The target, a DUF5335 family protein from Pseudonocardia (possibly a single domain of it), had this sequence: MSESGAKSAHDDWRRTLDQLTAEHLGDKVTIELVDPTLGHQHEAEQKPFAYANYDHKDDVVIVAVGQDSPDEPILRHMVWHPKEINVADDPSLPPAFRVVEPDGTTTLVTFFHQTVPA

The starting binder was an antibody Fv with these heavy and light chains: VH: EVQLVESGAEVKKPGASVKVSCKASGYTSPINFIHWVRQAPGQRLEWMGWIIPSSGITKYSQKFQDRVTITRDTSASTAYMELSSLRSEDTAIYYCARLDIDIDIYSSGNLLKFTFYWGQGTLVTVSS VL: QSALTQPASVSGSPGQSITISCTGTSSDIGRYDQVSWFQQHPGKAPKLMLYDVSSRASGVSSRFSGSKSGNTASLTISGLQAEDEADYYCSSLRGNAAWVFGGGTKLTVL

The predicted pose of the binder on its target:
């Protein structure tokens, strides 16, 4: 980061999540919550990906998913006051990113291309 | 309702640049793409690139990446496409088009919805 | 890589049905449901007819319908009328939100 005209770390998060949204448009996602105490939970499993973004005004990461059927509720998974965002950078692994909260709670978002479910 | 209004027609000489604006009004989705597409006379539509206004991230088609720059002014709800080193074959109508990503909470089913809106087009004529 | 493939021309008589094909790949039509069809009369701007494969734009006649199977999308115009004579273009999303267009099909009504 440059000192003059510098982007904040939060500008970097916004750009990263917008890029992931563009890259994964039309994909499905699985959202998993990993809690240091309660372990591993699925928040959404292979749902249509809508977007991921960082809202700097409210300091929140939003991962939005659509529905497989009309009876399912809308899901916007929110991670407030995130500590770090990490994108998987190994092309041999599934595309994914994680958002870490200050208490260690981690949201893992894994992308699936249309051909995976078949 | 979303409306996209483009700047007026332009006449340019070869070697010049042109900058077309696209102003959005109405509801603004938190996540949207502003695309630029052109059509030369008697030719097919060609995609040039997009910008995500919130972050300013862009992507350009390989054909245009050396000559096109897409920018935005979020305070004016306006995107811009600048094409440099104009040639006669760049004579075309230039369209902006907006892709909104949303979930339709008012339809039965709360379905994921991708919606395109089109500007009216801007004629750019390149002649000596 | 390449444009979506459409036949260069099709023709039909008033009252007939015709179908225009649009063939892409597993990276565009085969992957995305954001497939659109545009009608363009000579000297006019393109008009959106169908979006999301089969959804009609506002004010578009039910004579226009769309479908897709595998990597091929189709536009069908039933009850063909003289005013349907125009060029028709398909489009699809491609990876990283890129957009790709077909080369166009000239429809002649005889």
């Amino acid at each position: 980061m440059s000192e003059s005209g510098a982007k904040s770390a939060h500008d970097d998060w916004r750009r990263t999540l917008d890029q992931l949204t563009a890259e994964h448009l039309g994909d499905k996602v699985t959202i998993e919550l990993v809690d240091p105490t309660l372990g591993h939970q699925h928040e959404a499993e292979q749902k249509p990906f809508a977007y991921a973004n960082y809202d700097h005004k409210d300091d929140v990461v939003i991962v939005a998913v659509g529905q497989d059927s009309p009876d399912e509720p809308i899901l916007r998974h929110m991670v407030w006051h995130p500590k770090e965002i990490n994108v998987a950078d190994d092309p041999s692994l599934p595309p994914a990113f994680r958002v870490v909260e200050p208490d260690g709670t981690t949201t893992l978002v894994t992308f699936f291309h249309q051909t995976v479910p078949a | 309702e979303v409306q996209l209004v483009e700047s007026g027609a332009e006449v340019k000489k070869p070697g010049a640049s042109v900058k077309v604006s696209c102003k959005a009004s109405g509801y603004t989705s938190p996540i949207n793409f502003i695309h630029w597409v052109r059509q030369a006379p008697g030719q097919r539509l060609e995609w040039m690139g997009w910008i995500i206004p919130s972050s300013g991230i862009t992507k350009y088609s390989q054909k245009f990446q050396d000559r096109v720059t897409i920018t935005r002014d979020t305070s004016a709800s306006t995107a811009y496409m600048e094409l440099s080193s104009l040639r006669s074959e760049d004579t075309a109508i230039y369209y902006c088009a907006r892709l909104d990503i949303d979930i339709d909470i008012y339809s039965s089913g709360n379905l994921l919805k991708f919606t395109f809106y089109w500007g009216q087009g801007t004629l750019v004529t390149v002649s000596s | 890589q390449s444009a979506l493939t459409q036949p260069a021309s099709v023709s039909g008589s008033p009252g007939q049905s015709i179908t225009i094909s649009c063939t892409g790949t597993s990276s565009d039509i085969g992957r995305y449901d954001q497939v659109s069809w545009f009608q363009q009369h000579p000297g006019k701007a393109p008009k959106l007819m169908l979006y999301d494969v089969s959804s009609r734009a506002s004010g578009v006649s039910s004579r226009f319908s769309g479908s897709k199977s595998g990597n091929t999308a189709s536009l069908t115009i039933s009850g063909l009328q003289a005013e349907d004579e125009a060029d028709y273009y398909c489009s699809s999303l491609r990876g990283n939100a890129a957009w790709v267009f077909g080369g166009g099909t000239k429809l002649t009504v005889l």

Residues are numbered sequentially along each chain, not by an antibody scheme. All structures and outcomes here were computed predictions, with nothing measured at the bench.

The site spanned a target helix (R14 to E23), the following loop (L25 to D27), and a strand surface around A50, Y51 and N53, with I74 and H113 on other loops. Heavy-chain CDR-H2 lay along the helix, CDR-H1 reached both helix and strand, and CDR-H3 covered L25, A50 and I74. The light chain met E23, the L25 loop and H113. Each design was compared with the baseline, the best design up to that point.

The first replacement was light-chain L93W, and the modelled interface improved. In CDR-L3, both the leucine and the tryptophan packed against target L25, while light-chain N96 gained a hydrogen bond to target Q19. The broad indole ring probably covered the nonpolar L25 side chain more fully. This design became the baseline.

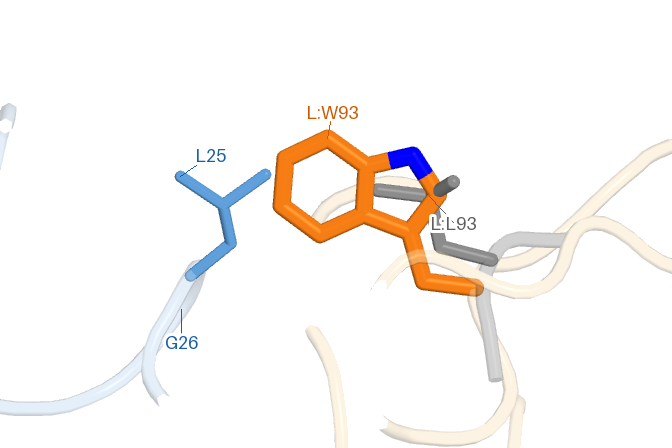
Light-chain L93W beside target L25 and G26, with the old side chain gray, the new one orange and target residues blue. Throughout, dashed lines are the polar contacts of just the one model drawn; the discussion ignores those that don't recur across predictions.

With heavy-chain I57T + L112R, predicted affinity fell sharply. I57 in CDR-H2 had rested on target R15, D18 and Q19, and L112 in CDR-H3 on P48 and A50; afterwards the model could not place the antibody reliably. Both replacements made a greasy contact polar, and arginine seems ill suited to proline and alanine, but their effects could not be separated.

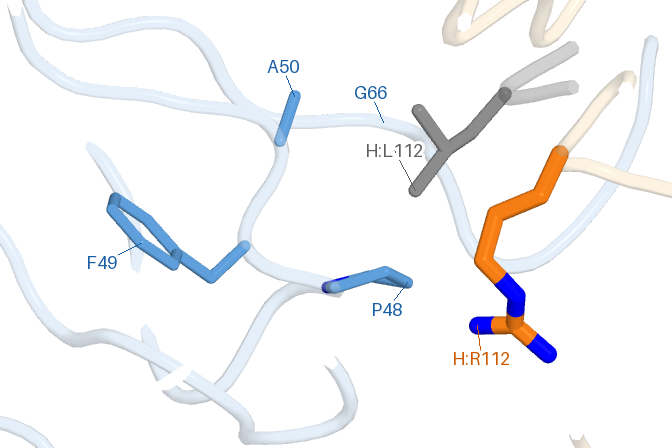
Heavy-chain L112R, laid onto the baseline's pose, near target P48, F49, A50 and G66.

Heavy-chain I31L + G109P was far less likely to bind, by the model. I31 in CDR-H1 had packed against target Y51 and N53, whereas G109 in CDR-H3 only grazed P70. No dependable pose remained. Leucine branches differently from isoleucine and proline restricts a backbone that glycine leaves flexible, so either could have been responsible.

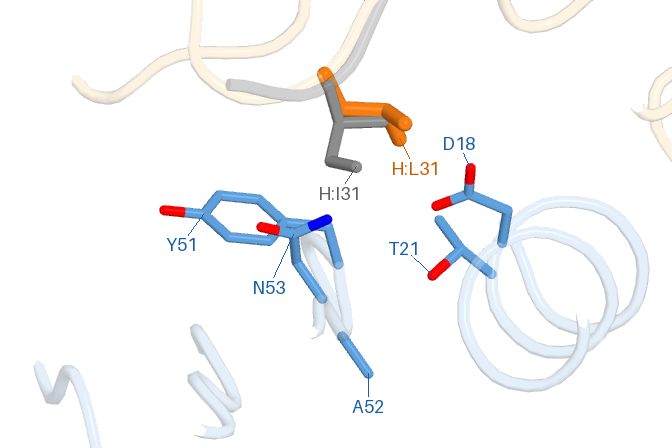
Heavy-chain I31L near target D18, T21, Y51, A52 and N53.

For light-chain G30T, the predicted effect was negative. Neither residue made a lasting target contact from this CDR-L1 position, yet the antibody adopted a different pose. Direct contacts did not explain the result, though the loop may need a backbone shape that glycine reaches more easily.

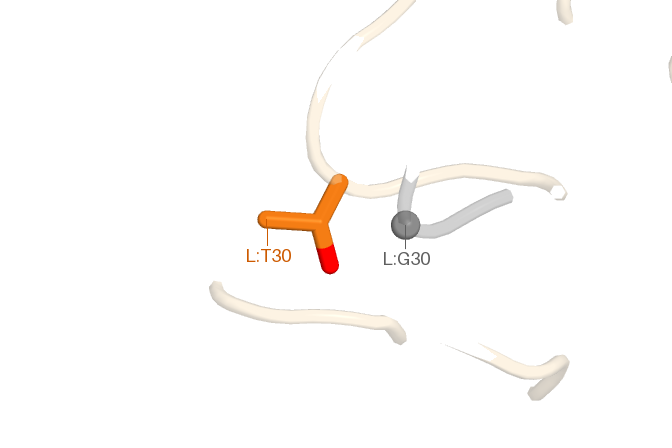
Light-chain G30T, with the old binder laid onto the new pose and no target residue close enough to draw.

Heavy-chain L111E came next, and predicted affinity rose. The CDR-H3 leucine had no steady partner on the target, and the glutamate just brushed Q67. A polar side chain may suit this edge of the interface, although so faint a contact is a thin explanation. E111 joined light-chain W93 in the baseline.

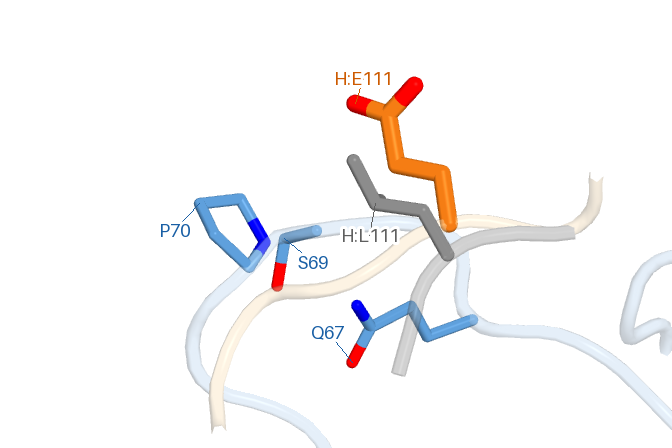
Heavy-chain L111E near target Q67, S69 and P70.

Light-chain W93K made the modelled interface deteriorate greatly. Like tryptophan, the lysine packed on target L25, and it added hydrogen bonds to the backbone of A22, E23 and L25. Light-chain Q34 also reached L25. However, light-chain N96 lost its packing on E23, and light-chain A97 its backbone hydrogen bond with A22. The new bonds apparently could not repay the loss of the ring and the cost of burying a charge.

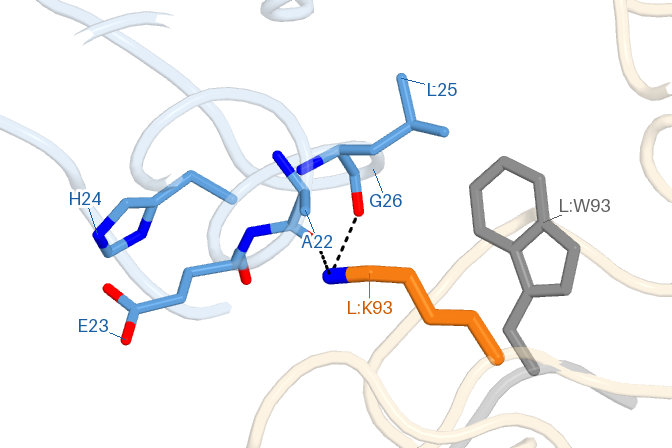
Light-chain W93K beside the target stretch from A22 to G26.

The pair heavy-chain I57S + light-chain D33E had a strongly negative predicted effect. The model found no convincing arrangement of the complex. Serine offers little of the nonpolar surface that I57 had laid against the target helix, while D33 in CDR-L1 had made no stable target contact. Heavy-chain position 57 was the more obvious suspect, but this design did not isolate it.

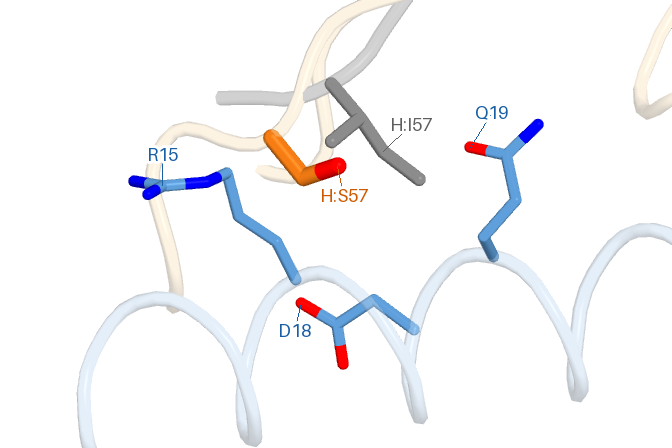
Heavy-chain I57S next to target R15, D18 and Q19.

After light-chain Y32F, predicted affinity fell steeply. The CDR-L1 tyrosine had packed against target G26, but phenylalanine only skimmed L25, and light-chain N96 lost its contact with E23. The two side chains differ by just a hydroxyl, which may have helped seat the ring against the target loop, though no hydrogen bond to the target was seen for it.

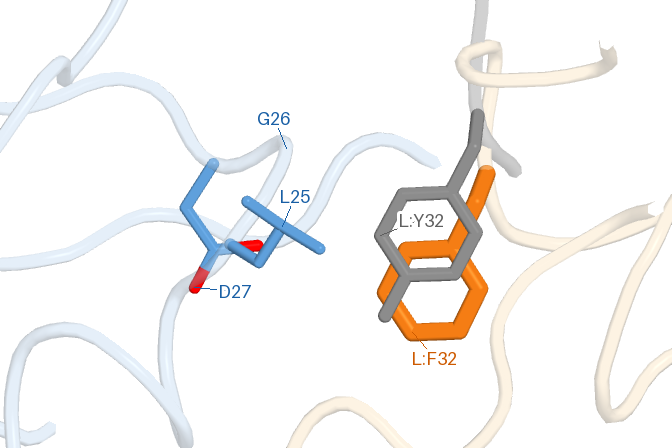
Light-chain Y32F near target L25, G26 and D27.

Heavy-chain E111A was less likely to bind, by the model. The glancing contact with target Q67 disappeared, and light-chain A97 stopped packing on A22. Since both leucine and alanine fared worse than glutamate, the advantage probably came from its charge or polar tip rather than simply from removing leucine.

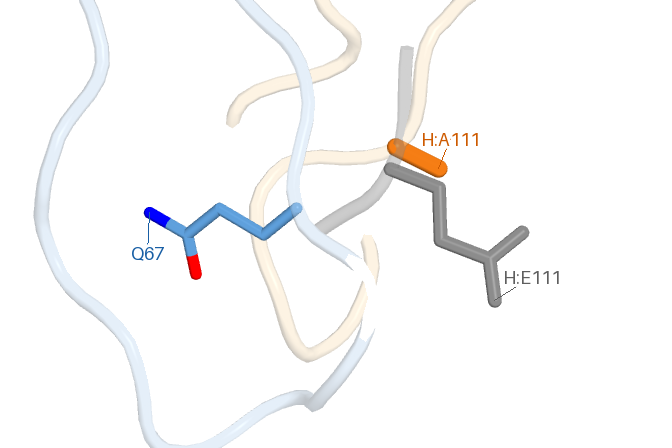
Heavy-chain E111A near target Q67.

The modelled interface deteriorated markedly with light-chain N96K. This CDR-L3 position still packed against target E23, but the lysine formed no salt bridge with it. Light-chain A97 lost its backbone hydrogen bond with A22. Farther along the helix, heavy-chain S55 lost its packing on R14 and exchanged a backbone hydrogen bond to D18 for one to R15. The longer side chain seems to have disturbed the fit along the helix; a nearby opposite charge does not guarantee a useful pair.

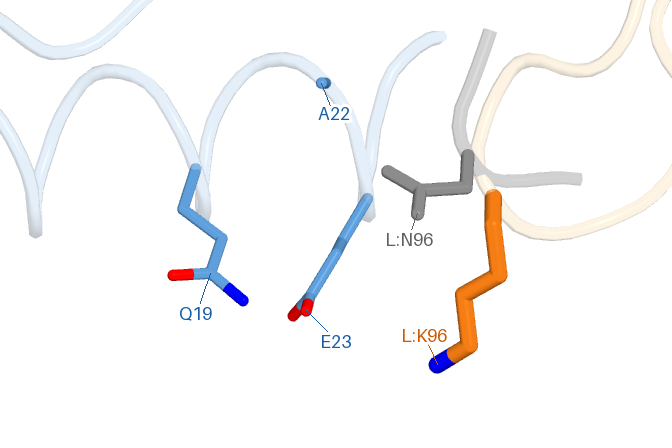
Light-chain N96K beside target Q19, A22 and E23.

Heavy-chain S55T brought a large fall in predicted affinity. The CDR-H2 serine had nestled against target R14, R15 and D18 and hydrogen bonded to D18. With threonine, the model no longer settled on a trustworthy pose. The hydroxyl was still available, so the extra methyl group most likely crowded a tight spot or strained the loop.

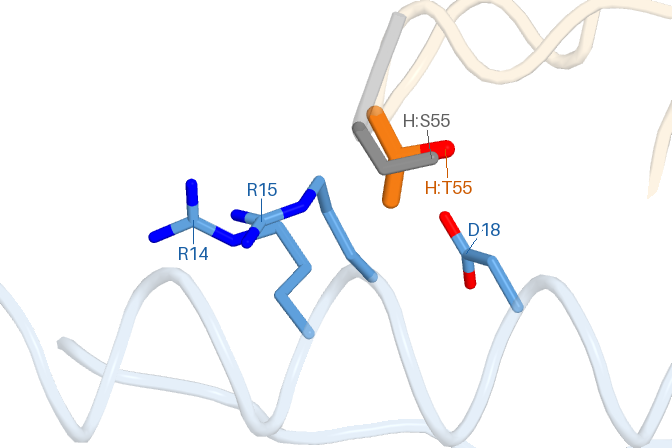
Heavy-chain S55T, laid onto the baseline's pose, against target R14, R15 and D18.

With heavy-chain I57V + I105D, the predicted effect was positive. Valine kept the packing on target R15 and Q19 but no longer reached D18. In CDR-H3, I105 had by now lost the contact with I74 seen at the start, and aspartate made no steady contact either. Unlike threonine and serine, valine kept position 57 nonpolar, while aspartate may have suited a position left facing solvent. Neither could be credited alone, and both entered the baseline.

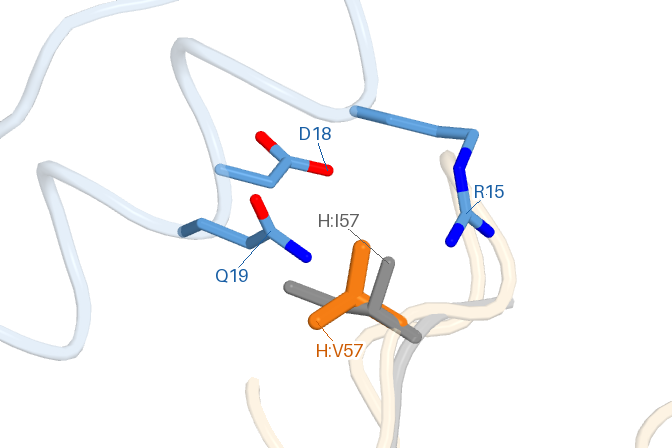
Heavy-chain I57V next to target R15, D18 and Q19.

Light-chain G95K + A98G was much less likely to bind, by the model. Neither CDR-L3 position had held a steady target contact, yet the complex could no longer be placed with confidence. Removing one glycine and introducing another may have reshaped the loop that presented W93, N96 and A97.

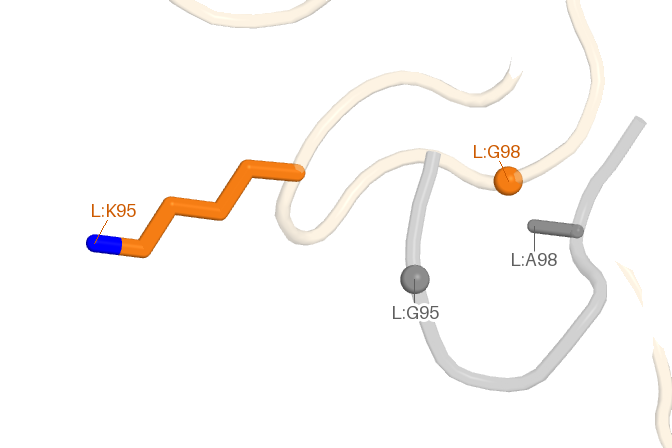
Light-chain G95K + A98G, laid onto the baseline's pose, with no target residue close enough to draw.

For light-chain W93K + A98G, the modelled interface deteriorated severely. The lysine hydrogen bonded to the backbone of target A22, E23 and L25 but did not pack on L25, and position 98 still made no lasting contact. The pose shifted, separating heavy-chain F33 from L25 and heavy-chain L112 from P48, and breaking the salt bridge between light-chain R31 and target D27.

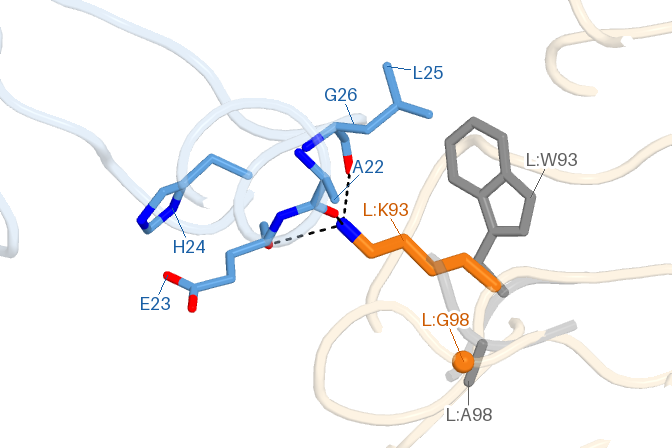
Light-chain W93K + A98G with the target stretch from A22 to G26.

Light-chain W93K was then tried alone on the same baseline, and predicted affinity fell. The lysine made the same backbone hydrogen bonds and kept its packing on target L25, but heavy-chain F33, I101 and L112 lost contact with L25, A50 and P48, respectively. The fall was milder than for the pair, suggesting that A98G had added to the damage. Tryptophan had now been favored over lysine on two different baselines.

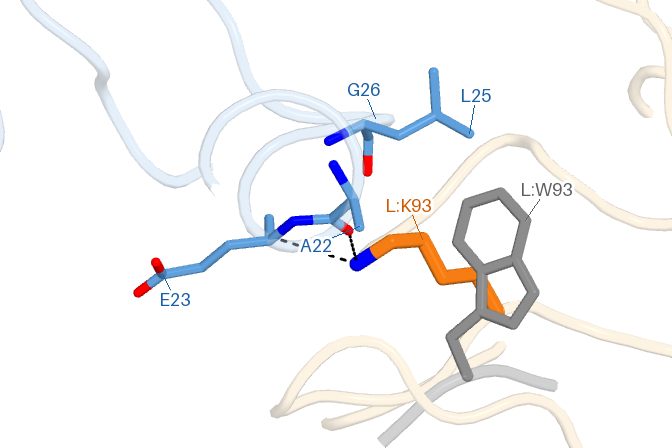
Light-chain W93K near target A22, E23, L25 and G26.

The predicted effect of light-chain R31Y was heavily negative. The CDR-L1 arginine had formed a salt bridge with target D27 and packed on H113, whereas tyrosine merely grazed Q114 and T115. Heavy-chain I101 and L112 lost contact with A50 and P48, and the backbone hydrogen bond between light-chain A97 and target A22 went too. The charge pair had probably helped to position the whole antibody.

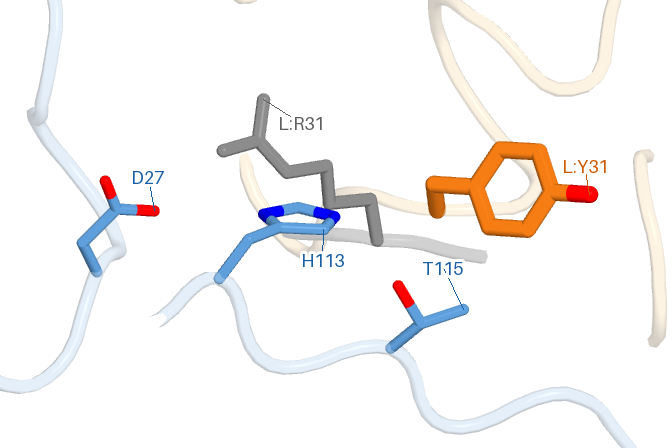
Light-chain R31Y near target D27, H113 and T115.

Heavy-chain L112D left the design far less likely to bind, by the model. Leucine had covered target P48 and A50, and with aspartate no reliable pose emerged. Those nonpolar side chains offer nothing to compensate a buried carboxylate. The result was consistent with the earlier design containing L112R, and here the replacement stood alone.

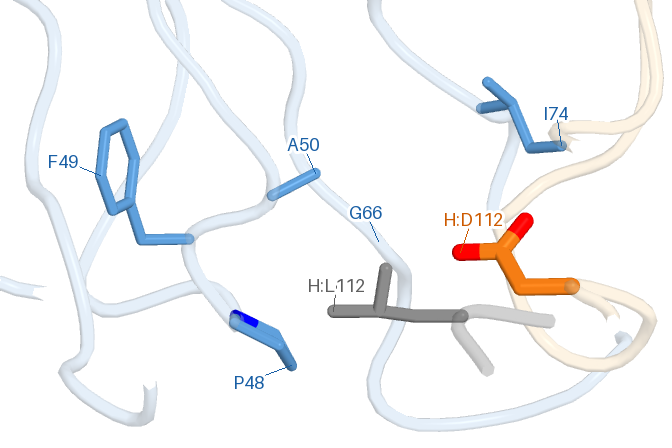
Heavy-chain L112D, laid onto the baseline's pose, near target P48, F49, A50, G66 and I74.

The best design overall carried heavy-chain I57V + I105D + L111E and light-chain L93W. Its modelled interface was confident and greatly improved over the start, and its sequences were: VH: EVQLVESGAEVKKPGASVKVSCKASGYTSPINFIHWVRQAPGQRLEWMGWIIPSSGVTKYSQKFQDRVTITRDTSASTAYMELSSLRSEDTAIYYCARLDIDIDDYSSGNELKFTFYWGQGTLVTVSS VL: QSALTQPASVSGSPGQSITISCTGTSSDIGRYDQVSWFQQHPGKAPKLMLYDVSSRASGVSSRFSGSKSGNTASLTISGLQAEDEADYYCSSWRGNAAWVFGGGTKLTVL

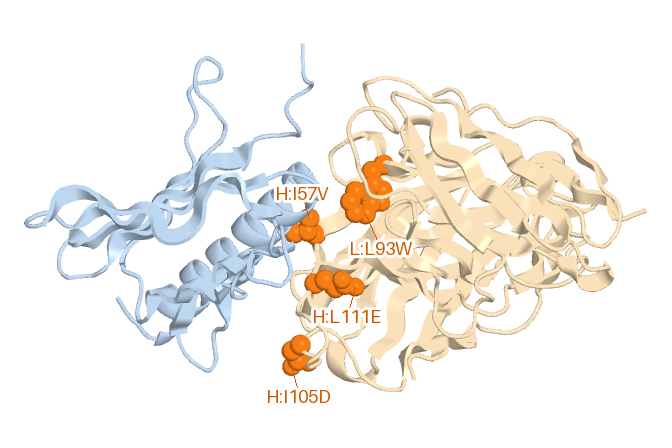
The whole final complex, with the target pale blue, the binder pale orange and side chains that differ from the start as orange spheres.

Taken together, the predictions favored a nonpolar center. Target L25 was best covered by tryptophan at light-chain 93, alongside heavy-chain F33, I101 and F114, and target P48 and A50 by leucine at heavy-chain 112. Heavy-chain I31 on Y51 and N53, and I103 on I74, extended that surface, although neither was tested alone.

Around the center, the predictions favored closely fitted side chains. On the target helix, these were serine at heavy-chain 55 bonding to D18, a branched nonpolar residue at heavy-chain 57, and asparagine at light-chain 96 against E23. On the target loop, they were arginine at light-chain 31 for D27 and tyrosine at light-chain 32 for G26. At the fringe of CDR-H3, glutamate was preferred at 111 and aspartate was at least tolerated at 105.

The predictions argued against charges on the nonpolar patches, against even conservative replacements at heavy-chain 55 and light-chain 32, and against adding or removing glycines in the light-chain loops, where residues that made no steady target contact still seemed to shape the fit.